# Substitutions in a minibinder against an archaeal thiolase family protein

The target was a thiolase family protein from a Candidatus Woesearchaeota archaeon.

Target sequence: MMVYIKGVGMTKFDVDQRNSYEMIYECVEEALANGNITLEDIDAIFISSMEMESNGERQRHAAPMLSSLFQKKIPIVNITAGCAGGGVALWNAIDFQKANGVNNILIVGFDKLVANISKNVTDEMFRGGERIYEQSEGMVFPAQNALVAQQYMMKYGVSSDDLALVALKNHENAFDNPKARFYGKKVTLDMIKKSPVVASPLRLFDCSIPCNGAGAVIISKDKTDVEVAGSGLNTSNLTSFERKDMTSWNSTITAAKNAYAQSGITANDVDIAEIHDAFTPVELISYEDLGFCNKGEGARLIREGVTKLNGKLPVNSSGGLKAKGHPISATGTSQIYELVLQLRKEAGKRQIDNIKYALAQNIGGAGSITSVHVLKKSS

Starting binder sequence: MDYKEMKEYIRKVARENGLSEEETEEAVEVVILRIFRYVLKNPGATAEEIKAQIRKEVKQFKKEIEQ

Predicted starting complex, target first:
Amino acid sequence: MMVYIKGVGMTKFDVDQRNSYEMIYECVEEALANGNITLEDIDAIFISSMEMESNGERQRHAAPMLSSLFQKKIPIVNITAGCAGGGVALWNAIDFQKANGVNNILIVGFDKLVANISKNVTDEMFRGGERIYEQSEGMVFPAQNALVAQQYMMKYGVSSDDLALVALKNHENAFDNPKARFYGKKVTLDMIKKSPVVASPLRLFDCSIPCNGAGAVIISKDKTDVEVAGSGLNTSNLTSFERKDMTSWNSTITAAKNAYAQSGITANDVDIAEIHDAFTPVELISYEDLGFCNKGEGARLIREGVTKLNGKLPVNSSGGLKAKGHPISATGTSQIYELVLQLRKEAGKRQIDNIKYALAQNIGGAGSITSVHVLKKSS
Amino acid sequence: MDYKEMKEYIRKVARENGLSEEETEEAVEVVILRIFRYVLKNPGATAEEIKAQIRKEVKQFKKEIEQ
Repeated sequence: MMVYIKGVGMTKFDVDQRNSYEMIYECVEEALANGNITLEDIDAIFISSMEMESNGERQRHAAPMLSSLFQKKIPIVNITAGCAGGGVALWNAIDFQKANGVNNILIVGFDKLVANISKNVTDEMFRGGERIYEQSEGMVFPAQNALVAQQYMMKYGVSSDDLALVALKNHENAFDNPKARFYGKKVTLDMIKKSPVVASPLRLFDCSIPCNGAGAVIISKDKTDVEVAGSGLNTSNLTSFERKDMTSWNSTITAAKNAYAQSGITANDVDIAEIHDAFTPVELISYEDLGFCNKGEGARLIREGVTKLNGKLPVNSSGGLKAKGHPISATGTSQIYELVLQLRKEAGKRQIDNIKYALAQNIGGAGSITSVHVLKKSS
Repeated sequence: MDYKEMKEYIRKVARENGLSEEETEEAVEVVILRIFRYVLKNPGATAEEIKAQIRKEVKQFKKEIEQ
């Protein structure tokens, strides 16, 4: 049984007063319109939100919101997987559709992480990352990724200038993305290089920005122009210290192998990718672990412009987590949103021509869980 | 009609129906969800149809809080 993308929708990723109801309504309305169907046509719902990982209070909020909004007697399944929540929810929904033969499934990832923060973009990035990650884990995410970055950079001769090139590319892409936090915001290499160190060697502009947002995907057994050709998921040890090689993420390697095998392709067939660039070195490591180049050669791809919008393998045409924003559970569904727009030639100024295979990589933690989805333009 | 416009119209109608400022904000919180559901089930609804539905739902909310 083949699985197709029926419709997609997402909110702008931003810092504002929107509540979760408003964000869910906005992205679902767009997805239903995009798919030319109505709420009455939805047979099951998969949701993900970071708030659902707290004690039962978060689960109560998500369930009442969806019950109040939809009032349908259908399965509503809550999925929690941290930053990978959107991708894992999609992975589950695909298997659910195949096993149960339901026609249309709605997947929604959403989070409201920041309510009151400065309108100044640089201050917002510093405050957002510092407040959320420090209060939850006390700089743990930046520190863990800084250790990975140190090992990766020393082992393979990668420089802070290489990391800055990743940030620059993703900000240049986000400039033309109306859904991105950094839409219309010019960020220069000089600004990136002069940004303060958060956790050596990572500078402020090496870190993605927490924000608010939601993304919706509707999958269908009815044929459309976009097929889910592969869906892979794998897990690894929770922390980097539990792994023998911090610079090689087995959760990505195995998830990608599974998605490629299901799709009948190799990494060389991928025409465009949305990669989980929570921190700039993760994008470089992912080039290698997804099979786009040999281990240790990720920096060559960014130096040579291979992954720029006009390069041979555009990566993060949306601006990625770095410049589009990272509203945690919405990230994975927003990756699908961008790739579907690209496959349908609806990406406007960001449009890449002649795309057949697109890949989305959604990671939780510092590589503890990864989903990989391969989308195919159907002929 | 975007949801910010819907919320403002709910406030207007709630005040016209004699609800206090506290009751008006409660009406916004409850009625907006009913309107979201209406729109998701009726994607072709015009702004005037949405406003008519808002008026209906505010009156219903008023009855509910009077019990």

All structures described here were predicted by computation, and every outcome reflects an assessment of the modelled interface, with nothing measured.

## Lysine in place of Arg37 and methionine in place of Leu40

The first variant put lysine in place of Arg37 and methionine in place of Leu40, both in the binder's second helix, and ranked far worse than the starting design. Arg37 had hydrogen-bonded to the backbone of target Ser68. Leu40 had nestled among the target's Tyr25, Val28, Glu29, Leu32, Leu39 and Leu69, with a backbone-to-backbone hydrogen bond to Leu39.

The variant could not be placed reliably on the target. Lysine keeps the charge but lacks arginine's broad hydrogen-bonding group, and methionine is more flexible than leucine, so either might have been responsible. The starting sequence remained the working design.

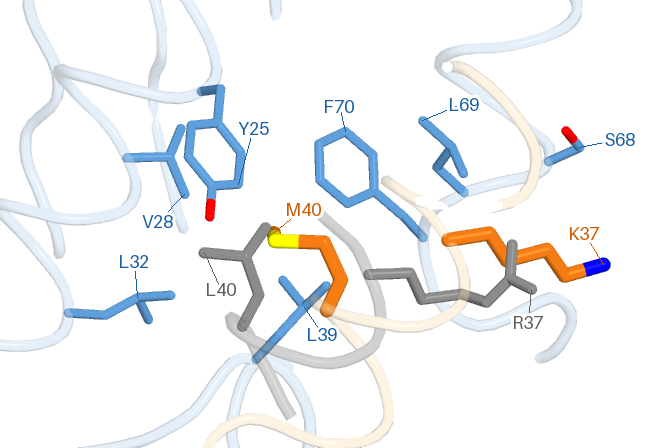
Lys37 and Met40 near target Tyr25, Leu39 and Ser68, with old side chains in gray, new ones in orange and target residues in blue. These views use one predicted model apiece and draw its polar contacts as dashes; the text goes by what most predictions agree on, which may be fewer bonds.

## Tryptophan in place of Tyr3

With tryptophan in place of Tyr3, in the binder's first helix, the design ranked worse. The tyrosine had rested against target Glu22. The variant's position on the target was uncertain, leaving no dependable contacts to explain the decline, and it was set aside.

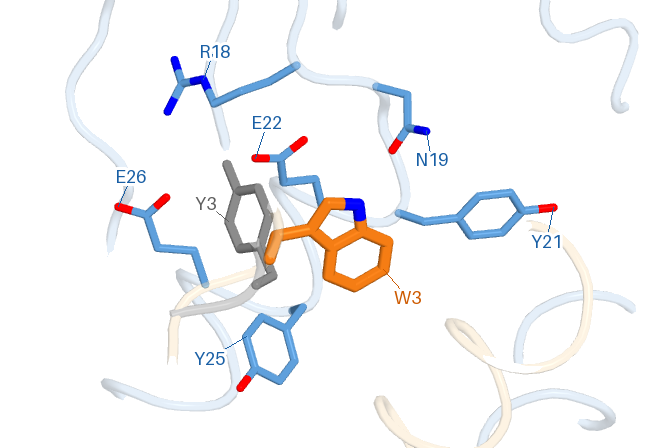
Tryptophan in place of binder Tyr3, beside target Arg18, Glu22, Tyr25 and Glu26.

## Leucine in place of Phe36

Leucine in place of Phe36, in the binder's second helix, ranked far worse than the working design. The phenylalanine ring had spanned target Tyr21, Glu22, Tyr25 and Leu69, whereas the variant yielded no trustworthy model of the complex. Leucine is also hydrophobic, so the loss suggested that this tyrosine-lined surface needed the size or flat face of an aromatic ring. Phe36 was kept.

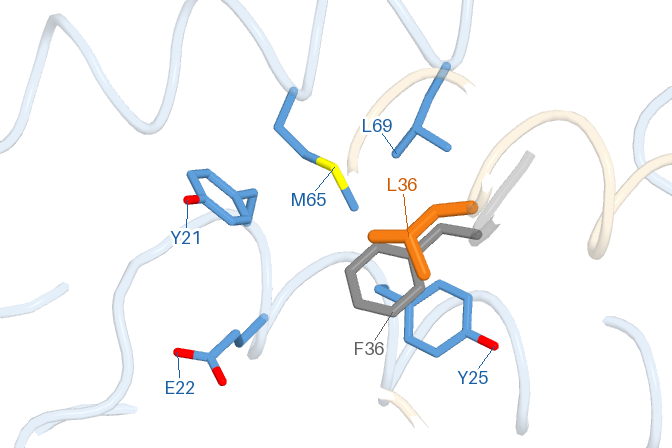
Leucine in place of binder Phe36, among target Tyr21, Glu22, Tyr25 and Leu69.

## Isoleucine in place of Leu33 and leucine in place of Arg37

A variant with isoleucine in place of Leu33 and leucine in place of Arg37 also ranked far worse. Leu33, in the binder's second helix, had leaned on target Tyr21, but how the variant docked was left unresolved. Isoleucine branches close to the backbone and suits helices less well, while leucine's side chain cannot donate arginine's hydrogen bond to target Ser68. Their effects could not be separated, and neither was retained.

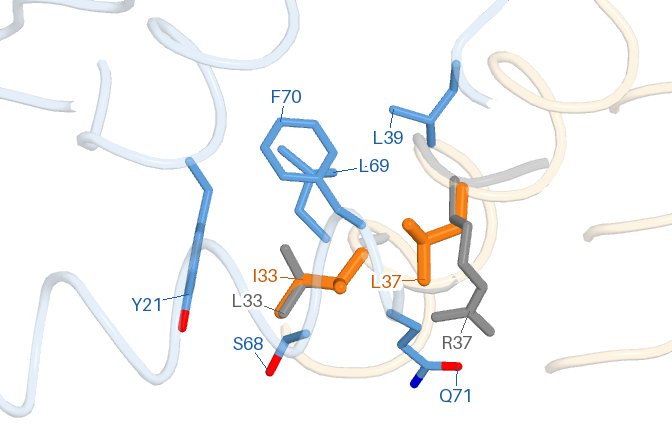
Ile33 and Leu37, laid onto the earlier design's pose, near target Tyr21, Ser68 and Leu69.

## Glycine in place of Arg37 and glutamine in place of Leu40

Putting glycine in place of Arg37 and glutamine in place of Leu40 gave a far worse ranking and no credible docked arrangement. Glycine removed the side chain that had reached target Ser68, and it tends to destabilize helices. Glutamine brought a polar amide to a position that had faced target Val28, Leu32 and Leu39. Either could have disrupted the interface, and both were discarded.

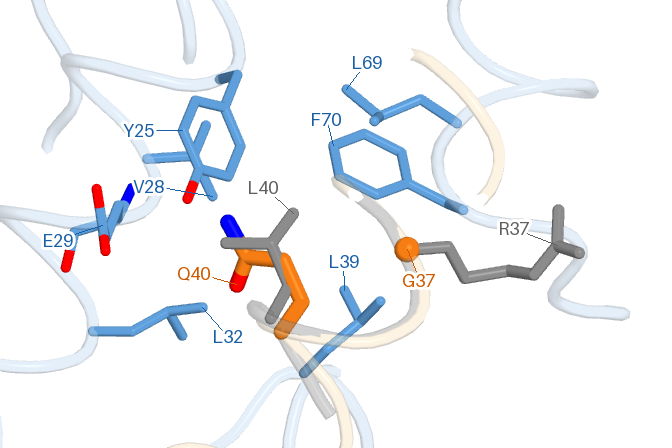
Gly37 and Gln40, overlaid on the earlier design's pose, with target Tyr25, Val28, Leu32 and Leu39.

## Methionine in place of Leu33

Methionine in place of Leu33 left the ranking about the same. The longer side chain preserved the contact with target Tyr21 and reached target Leu69, but binder Leu40 lost its own contact with Leu69. The gain and the loss may have offset each other. The working design kept its leucine.

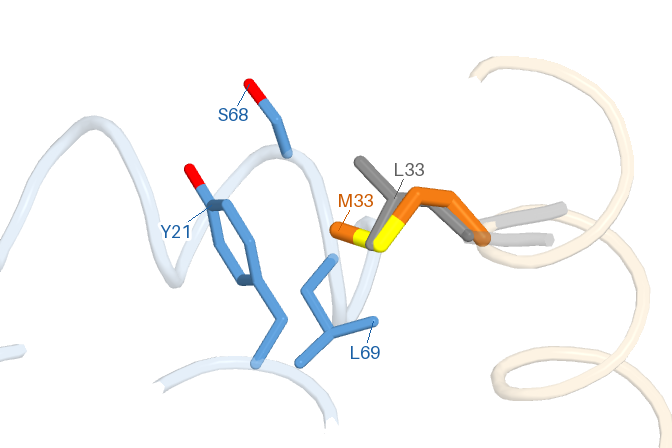
Methionine in place of binder Leu33, next to target Tyr21, Ser68 and Leu69.

## Leucine in place of Arg37 and tyrosine in place of Leu40

The combination of leucine in place of Arg37 and tyrosine in place of Leu40 ranked far worse. Its placement was too doubtful for new contacts to be assigned. The side-chain hydrogen bond to target Ser68 was no longer possible, and a bulky phenol may have fitted poorly in the hollow that held binder Leu40. Neither substitution was carried forward.

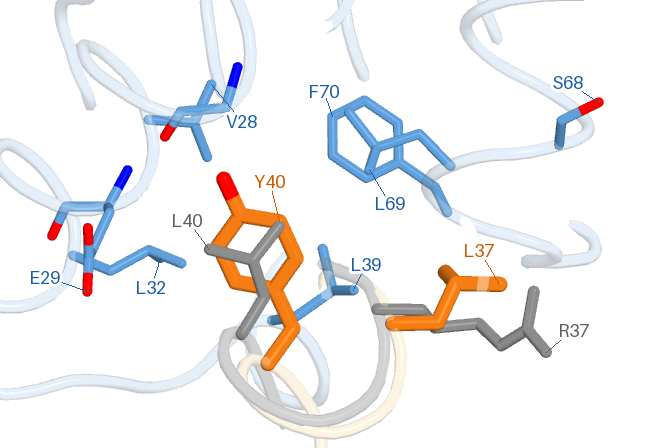
Leu37 and Tyr40, superimposed on the earlier design's pose, near target Tyr25, Leu39, Ser68 and Leu69.

## Methionine in place of Leu40 and glutamine in place of Glu49

With methionine in place of Leu40 and glutamine in place of Glu49, the variant ranked far worse, again without a reliable docked model. Glu49, in the binder's third helix, had made no stable contact with the target, and Arg37 was intact this time. Suspicion therefore fell on the loss of leucine's compact, branched shape, although an indirect effect of Gln49 could not be excluded. The working design was unchanged.

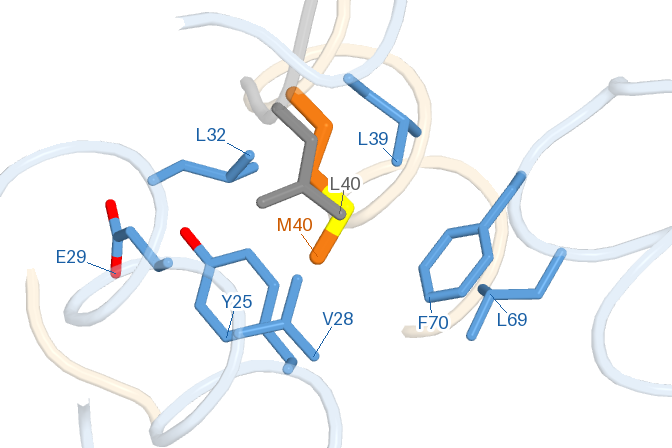
Methionine in place of binder Leu40, surrounded by target Tyr25, Val28, Leu32 and Leu39.

## Arginine in place of Lys41

Arginine in place of Lys41, at the end of the binder's second helix, ranked better. Lysine had lain against target Leu39 and Glu40 and formed a salt bridge with the latter. Arginine preserved these interactions and added hydrogen bonds to the backbone of target Phe70 and Gln71.

Its guanidinium group can engage a carboxylate and backbone carbonyls at once, which probably explained the improvement, even though binder Leu40 lost contact with target Leu69. This variant became the working design.

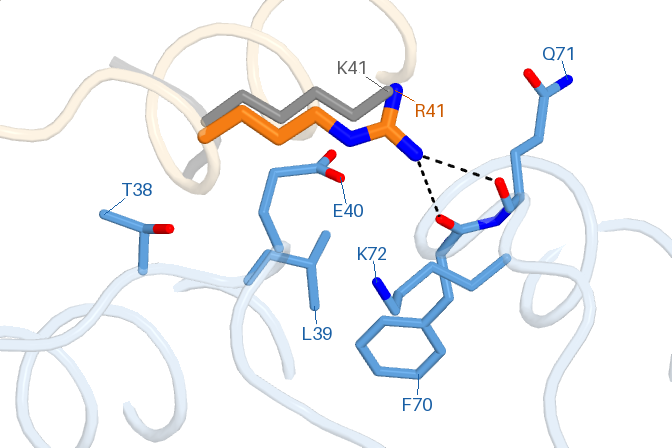
Arginine in place of binder Lys41, with target Leu39, Glu40, Phe70 and Gln71.

## Isoleucine in place of Leu33 and tyrosine in place of Leu40

Introducing isoleucine in place of Leu33 and tyrosine in place of Leu40 produced a variant that ranked far worse than the Arg41 design. The leucines had touched target Tyr21 and the hollow around target Val28 and Leu32, respectively, but their replacements could not be located with any certainty. Crowding by tyrosine was plausible, although neither substitution was ever tested alone. Both leucines stayed.

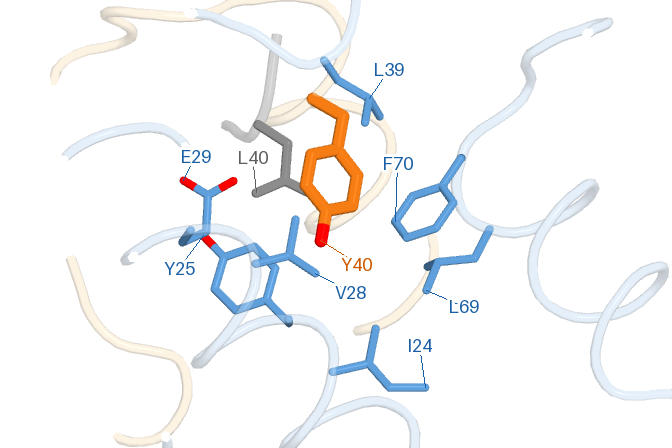
Tyrosine in place of binder Leu40, near target Tyr25, Val28, Glu29 and Leu39.

## Tryptophan in place of Tyr3 and isoleucine in place of Pro43

Tryptophan in place of Tyr3, together with isoleucine in place of Pro43, ranked far better. Where tyrosine had touched only target Glu22, the larger indole also lay against target Arg18 and Tyr25 and hydrogen-bonded to target Glu26. In the loop after the binder's second helix, proline had met only target Thr38, whereas isoleucine extended to target Glu29, Leu32 and Ala33 as well. Binder Arg37 also gained a hydrogen bond to the backbone of target Leu69 and a contact with target Phe70.

Covering more surface at both ends of the interface probably helped. However, Trp3 alone had ranked worse in the starting design, so any benefit from it seemed to depend on Ile43, Arg41 or both, and Ile43 was not tested separately. The pair joined Arg41 in the working design.

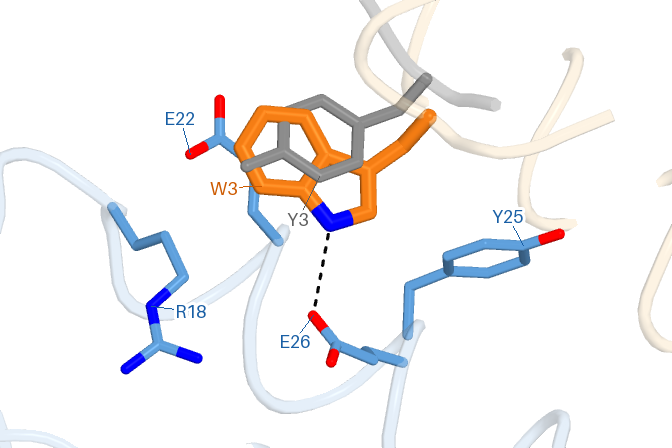
Tryptophan in place of binder Tyr3, alongside target Arg18, Glu22, Tyr25 and Glu26.

## Tryptophan in place of Leu33

The ranking was worse with tryptophan in place of Leu33. By this stage the leucine touched both Tyr21 and Leu69 of the target, and tryptophan met the same residues. The contacts thus did not explain the decline, though the added bulk had evidently found no new partner. Leu33 was retained.

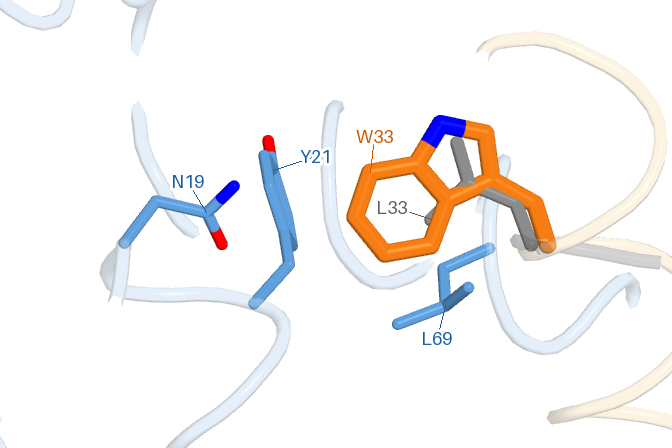
Tryptophan in place of binder Leu33, near target Asn19, Tyr21 and Leu69.

## Alanine in place of Ile32 and phenylalanine in place of Tyr38

A variant carrying alanine in place of Ile32 and phenylalanine in place of Tyr38 ranked far worse. Neither position, both in the binder's second helix, made lasting contact with the target before or after, so interface contacts offered no explanation. Shrinking the isoleucine or removing the tyrosine hydroxyl may have weakened the binder's own fold. The pair was rejected.

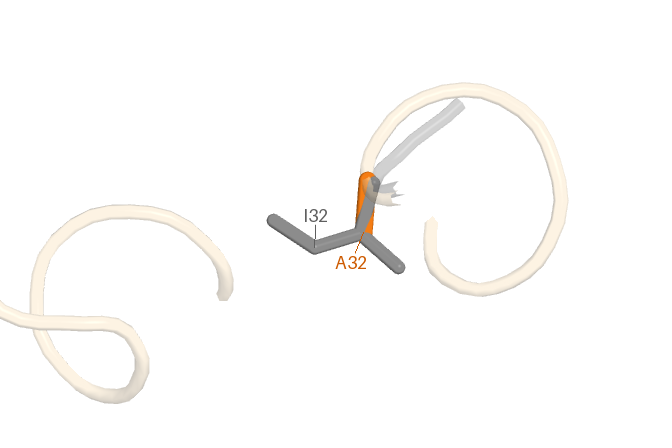
Alanine in place of binder Ile32, with no target residue close enough to be drawn.

## The design combining Trp3, Arg41 and Ile43

The best design overall carried tryptophan in place of Tyr3, arginine in place of Lys41 and isoleucine in place of Pro43. It ranked far better than the start, and its interface was predicted with confidence.

Final binder sequence: MDWKEMKEYIRKVARENGLSEEETEEAVEVVILRIFRYVLRNIGATAEEIKAQIRKEVKQFKKEIEQ

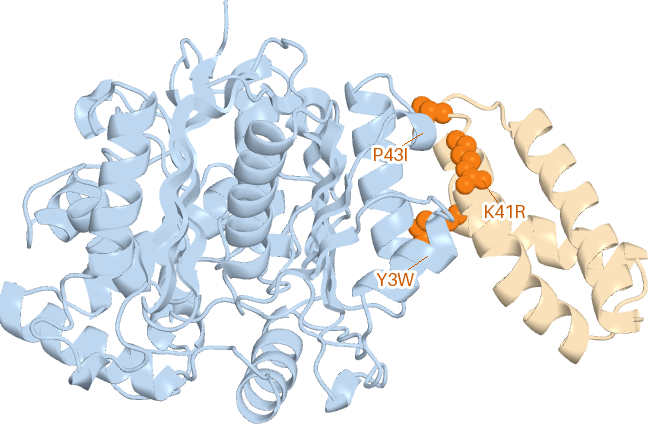
The whole final complex, with the target in pale blue, the binder in pale orange and the side chains that differ from the start as orange spheres.

The predictions favored a hydrophobic centre on the binder's second helix: aromatic Phe36 against target Tyr25 and Leu69, and Leu40 in the hollow formed by target Tyr25, Val28, Leu32 and Leu39. Beside these, binder position 33 suited a medium-sized leucine or methionine against target Tyr21.

Around this centre, they favored arginine at binder positions 37 and 41, hydrogen-bonding to the target backbone from Ser68 to Gln71, with Arg41 also pairing with target Glu40. At the edges, binder Trp3 near target Glu26 and Ile43 near target Leu32 and Ala33 were favored as a pair. Binder Val39 against target Tyr25, and the salt bridge from binder Lys7 to target Glu22, were present in both the starting and final designs but never varied.

The changes to avoid in the binder, according to the models, were leucine at position 36, tryptophan at position 33, tryptophan alone at position 3 of the starting design, and the joint replacement of Ile32 and Tyr38. Every variant that replaced Arg37 or Leu40 also ranked far worse, although each included a second substitution.